A minibinder for precorrin-6A reductase

The target is precorrin-6A reductase from Pseudomonadota: MKRLLLLGGIGEALALARRLGPAHLYSLAGLGKVPGDLACRVRVGGYGGAEGLAAFIDEQGFDLLVDATHPYAARISQNAVRAARLAGVPCWRCAGPAGRPGPATTGAR

The starting binder is: SRRRRRRIMRKLLNLMQRLFRTNGDDEDIIDFLIGQMEGLSKKEFLKFIKENAKNNGIEVSEETMKEFEKLYDEYKKAQ

Folding the sequences together gives this model.
Amino acid sequence: MKRLLLLGGIGEALALARRLGPAHLYSLAGLGKVPGDLACRVRVGGYGGAEGLAAFIDEQGFDLLVDATHPYAARISQNAVRAARLAGVPCWRCAGPAGRPGPATTGAR
Amino acid sequence: SRRRRRRIMRKLLNLMQRLFRTNGDDEDIIDFLIGQMEGLSKKEFLKFIKENAKNNGIEVSEETMKEFEKLYDEYKKAQ
Repeated sequence: MKRLLLLGGIGEALALARRLGPAHLYSLAGLGKVPGDLACRVRVGGYGGAEGLAAFIDEQGFDLLVDATHPYAARISQNAVRAARLAGVPCWRCAGPAGRPGPATTGAR
Repeated sequence: SRRRRRRIMRKLLNLMQRLFRTNGDDEDIIDFLIGQMEGLSKKEFLKFIKENAKNNGIEVSEETMKEFEKLYDEYKKAQ
């Protein structure tokens, strides 16, 4: 059974997380609402860049990384691809709900 | 039209599994990823496929990209 690390942020990530069993981990940066009713495990916090994330993937034995962070979280997404490469696992980046440009005033996150 | 959209979605799922050489273990994840096409233009969807294939070291033939484009068009036409 593959073990998924799901990096959340977009609302669709929560919908996927609700379909996941206890082998999987739903990971959040620490901003916004943290769900408490999931069958999968939940983690809040960063990993220390791509190297820290790769070490975590290796240590925990995840087989797949899914990047469902917000479209304007480009640094996090770049770190995810690099971490997956270092750990030797596939990385899938979700399309954001927006496929559209974000407003300039919300880019502060 | 719900039945037609479900049939097209299944074809997309099968194409994704074939491209990425996965079995049923990834079905829920692939189904979720394909479902995101509702919010994408054709150009954005095809870019999504190319970028994810590149991130995983997978070459996508022009023929396979045309299959994705055809299924996208059929899905959007179905509703």

All structures and effects on binding described here are computed predictions, not laboratory measurements.

1. D26→E leaves predicted affinity about level. Either acid at this binder loop position lies against target K2 and forms a salt bridge with it, so the extra methylene adds no evident benefit. The starting sequence remains the working design.

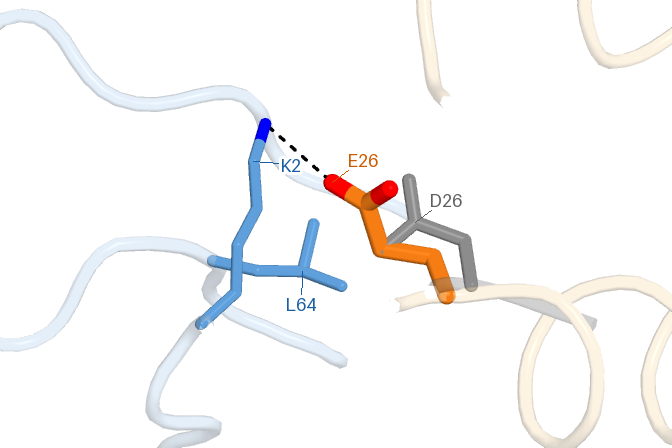
D26→E near target K2 and L64, with the old side chain in gray, the new one in orange and target residues in blue. Here and below, any dashes link polar atoms that lie close in one sampled model; the text goes by what most predictions agree on, which may be fewer bonds.

2. L33→G gives a predicted loss. In the binder's second helix, L33 rests against target W92 and C94; with glycine, the binder cannot be placed reliably. Glycine probably both removes hydrophobic cover and loosens the helix.

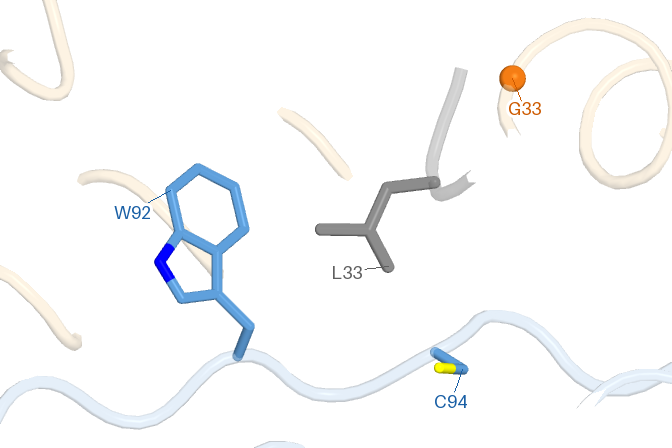
L33→G laid onto the earlier pose, with target W92 and C94.

3. With L12→I/F32→L, predicted affinity falls and the binding position becomes uncertain. Binder F32, in the second helix, had touched target E12, L16 and C94, while L12 in the first helix had no consistent partner. Losing the ring may matter, but the two effects cannot be separated.

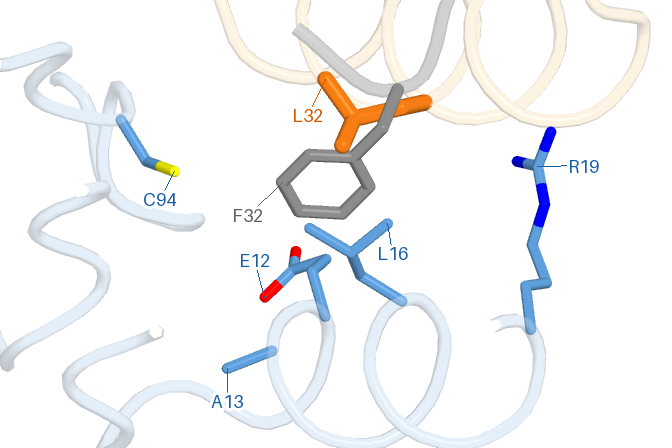
F32→L laid onto the earlier pose, with target E12, A13, L16, R19 and C94.

4. L13→V/Q36→M brings a large predicted gain and becomes the working design. Binder Q36, in the second helix, touched target C94 and A95, hydrogen-bonding to the latter's backbone. Methionine instead reaches target L16, V66, W92 and C94, a nonpolar patch that plausibly suits its flexible, oily chain. Binder position 13 has no lasting contact before or after, though it may contribute indirectly.

The binder also shifts. Its D26 and D28 give up salt bridges to target K2 and R19, respectively, and its F32 leaves target E12. Binder D28 now hydrogen-bonds to target H24 and the G21 backbone, and binder T22 meets target P90.

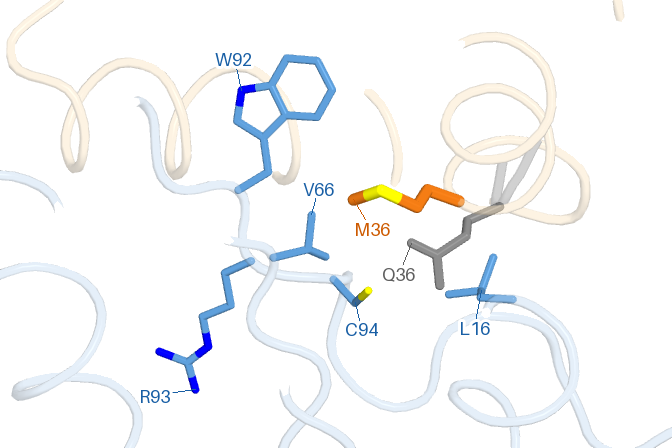
Q36→M with the old binder laid onto the new pose, beside target L16, V66, W92, R93 and C94.

5. Predicted affinity falls sharply with F20→E/D28→T. Binder E20, in the first helix, still touches target W92 and adds a hydrogen bond, but puts a charge where an aromatic ring lay. T28, in the second helix, only grazes the target and loses the bonds to its G21 and H24. Either change could be costly.

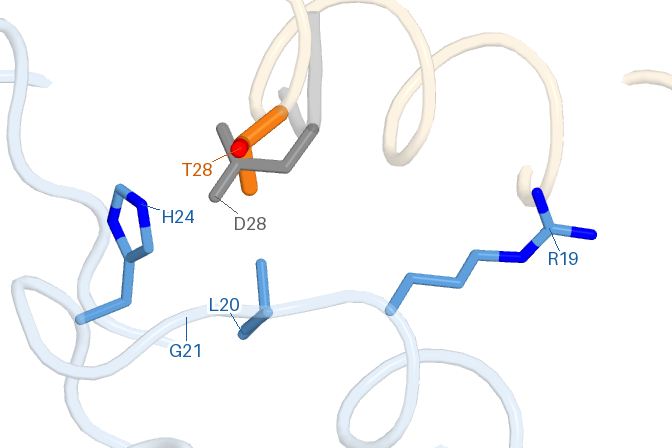
D28→T beside target R19, L20, G21 and H24.

6. G24→I/K42→L yields a predicted gain and is carried forward. In the binder's loop, isoleucine brushes target L64 where glycine had no regular partner, and nearby D26 settles against target K2. Position 42, in the third helix, makes no persistent contact with either side chain. A firmer loop is one possible reason, but these sparse contacts do not settle it.

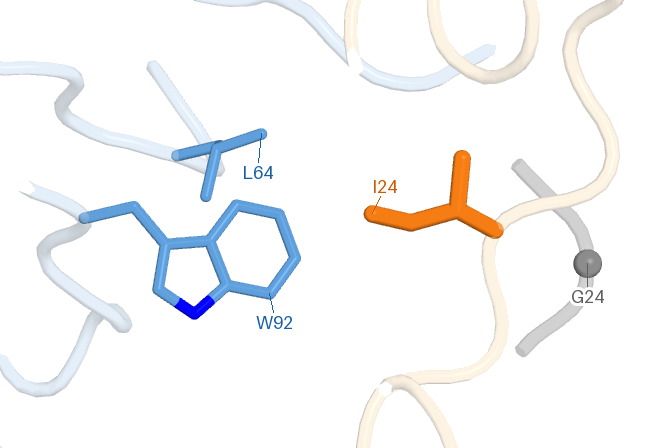
G24→I with target L64 and W92.

7. D28→L/I29→H produces a large predicted loss, with no dependable placement of the binder. Leucine cannot make the side-chain hydrogen bonds of binder D28 to target G21 and H24. Histidine brings a polar ring to where binder I29 lay against target K2, L4 and H24. Both plausibly disturb this end of the second helix.

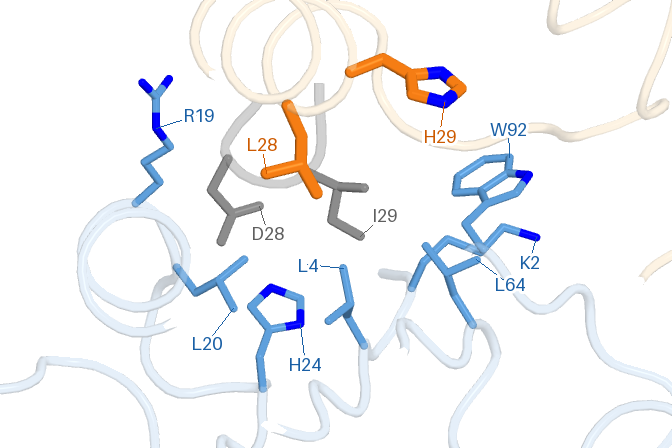
D28→L/I29→H laid onto the earlier pose, with target K2, L4, R19, L20, H24, L64 and W92.

8. Predicted affinity barely moves with D28→E/F32→V, and the working design stays. Binder E28 keeps the hydrogen bonds to target G21 and H24 and also touches L20. Binder F32 had contacted target L4, L6, L16, L20 and V66; the smaller valine loses L6 and V66 but picks up R19. Binder D26 lets go of target M1 and K2. The retained hydrophobic contacts may explain the tolerance.

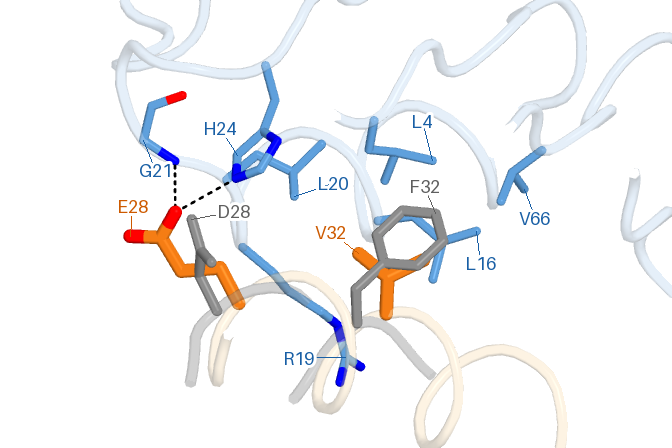
F32→V/D28→E among target L4, L16, R19, L20, G21, H24 and V66.

9. F20→L/T22→S is about neutral for predicted affinity and is not kept. Binder L20 covers target W92 as phenylalanine did, suggesting that a ring is not essential. In the loop, binder S22 holds target P90 but loses W92. Binder Q17 and F48 come into contact with that tryptophan as N52 leaves it, perhaps balancing the exchange.

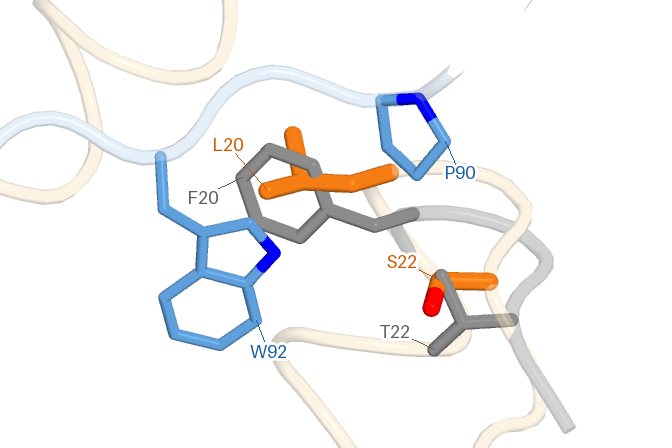
T22→S/F20→L beside target P90 and W92.

10. A predicted loss follows D28→Y/L33→I. Binder Y28 leans against target L20 and G21 without aspartate's hydrogen bonds, while binder D26 trades target M1 and K2 for a bond to H24. Binder I33 retains leucine's contact with target W92, so tyrosine is the likelier cause, though this is not isolated.

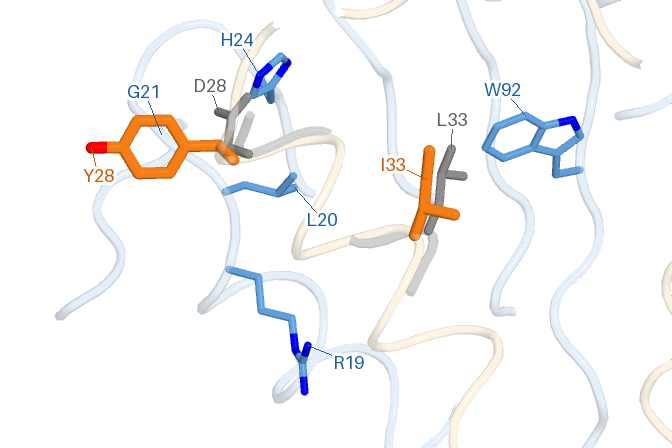
D28→Y/L33→I with target R19, L20, G21, H24 and W92.

11. F20→Y/I29→L makes predicted affinity fall steeply. The binder shifts, and its L29 touches target W92 in place of the K2, L4 and H24 that isoleucine reached. Binder Y20 keeps target W92 and adds P90, while binder T22 loses both. Even conservative substitutions, taken together, seem able to unseat this interface.

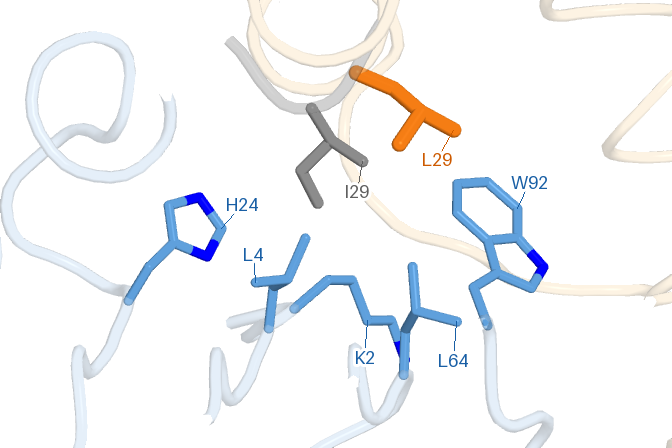
I29→L with target K2, L4, H24, L64 and W92.

12. For M16→F/I24→T, the result is a predicted loss. Binder F16, in the first helix, meets target W92 as methionine did, but binder F20 loses that contact, possibly crowded out by the new ring. Binder T24 lacks even isoleucine's light touch on target L64, and binder D28 loses its bond to the target G21 backbone.

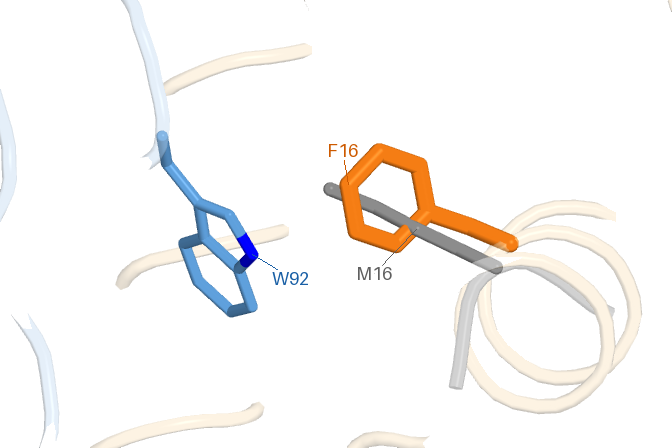
M16→F beside target W92.

13. I29→N/M36→I leads to a large predicted loss. Binder I36 preserves methionine's contacts with target L16 and C94, whereas polar N29 only skims target L4 and H24, and binder D26 loses target K2. This points toward lost hydrophobic contact at position 29, although isoleucine's branched shape at 36 may also matter.

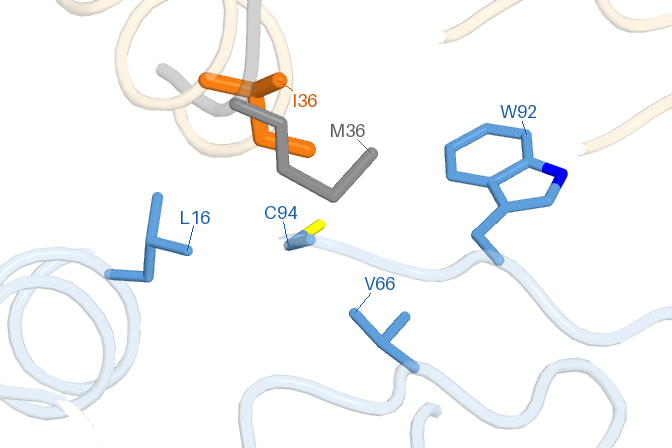
M36→I with target L16, V66, W92 and C94.

14. Predicted affinity rises with R6→Y, which joins the working design. Neither side chain at this position in the first helix contacts the target consistently, so the interface does not explain the gain. Removing a charge from the binder's arginine-rich start might steady the helix.

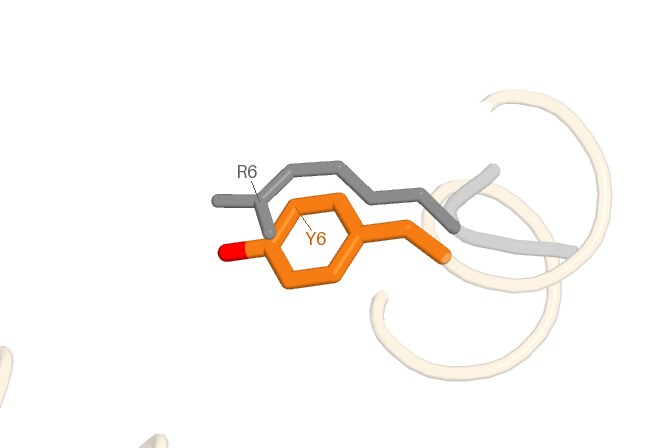
R6→Y, with no target residue close enough to be drawn.

15. G35→A/E38→A results in a large predicted loss. In the second helix, binder G35 only grazed target L16 and R19, whereas alanine sits against R19. Binder A38 loses glutamate's salt bridge to that arginine, and the binder's D31 backbone loses its hydrogen bond to it. Both the missing charge and crowding by the added methyl could contribute.

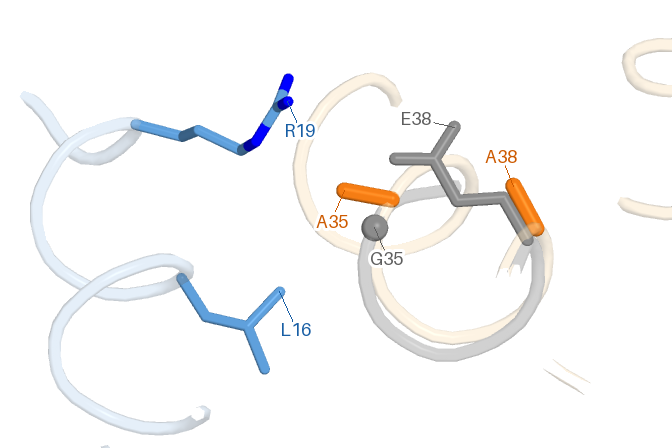
G35→A/E38→A beside target L16 and R19.

16. With D26→E/D28→E, predicted affinity drops a long way. Both glutamates keep the hydrogen bonds, binder E26 to the target K2 backbone and binder E28 to target G21 and H24. However, E26 loses target M1, and binder T22 and I24 no longer touch target W92. The longer acids may displace the loop despite keeping their partners.

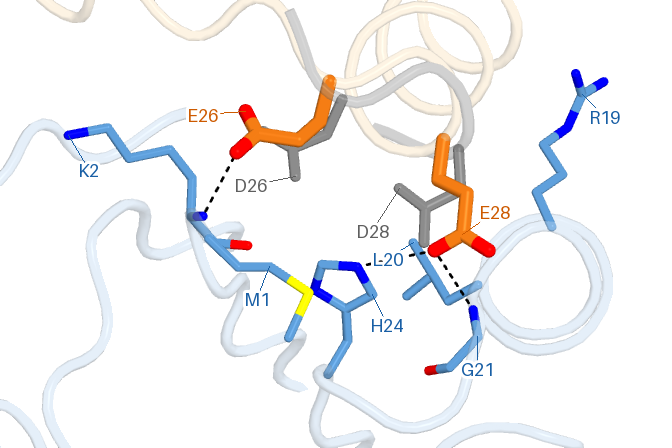
D28→E/D26→E with target M1, K2, R19, L20, G21 and H24.

17. D28→E alone gives a predicted loss. Glutamate again retains the bonds to target G21 and H24 and touches L20, but binder D26 detaches from target M1 and K2. Aspartate's shorter reach seems to fit better here, although design 8 tolerated glutamate alongside V32. The greater loss in design 16 suggests that E26 adds a cost it did not carry in the starting pose.

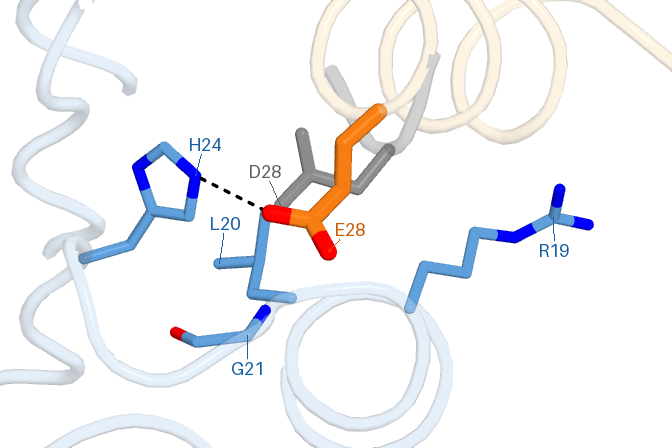
D28→E with target R19, L20, G21 and H24.

The best design overall is design 14, carrying R6→Y/L13→V/G24→I/Q36→M/K42→L. It shows a large predicted gain over the start and a confidently modelled interface.

Its sequence is: SRRRRYRIMRKLVNLMQRLFRTNIDDEDIIDFLIGMMEGLSLKEFLKFIKENAKNNGIEVSEETMKEFEKLYDEYKKAQ

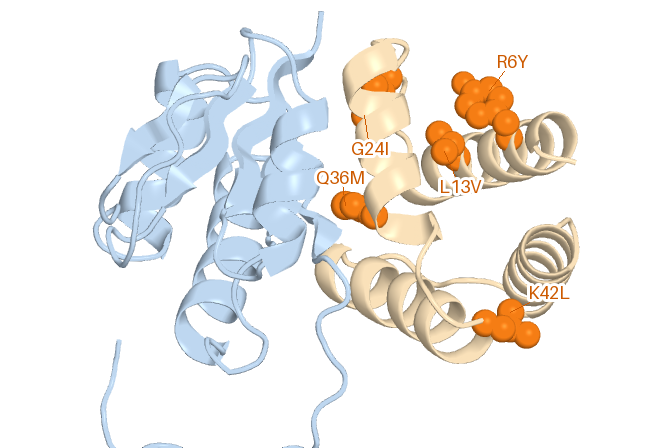
The final complex, with the target in pale blue, the binder in pale orange and side chains that differ from the start as orange spheres.

The predictions favor a hydrophobic center with closely fitted polar edges. Binder M16, F20, T22, I24 and L33 surround target W92. Binder F32 covers target L4, L6, L16, L20 and V66, while M36, part of the largest predicted gain, meets target L16 and C94. Isoleucine is favored at binder position 29, beside target K2 and H24. Smaller nonpolar residues at binder positions 20 and 32 are tolerated in particular pairings, without a predicted gain.

At the edges, the predictions favor short acids at binder positions 26 and 28, bonding to the target K2 and G21 backbones and to H24. They also favor keeping binder D31 and E38 against target R19, with G35 between them. Binder N52 and N56 bond to the target backbone at R93 and C91, but are untested by substitution. Glycine at binder position 33 and replacements for D28 are best avoided, as are, on evidence from paired substitutions only, polar residues at 29, a charge at 20 and loss of the acid at 38.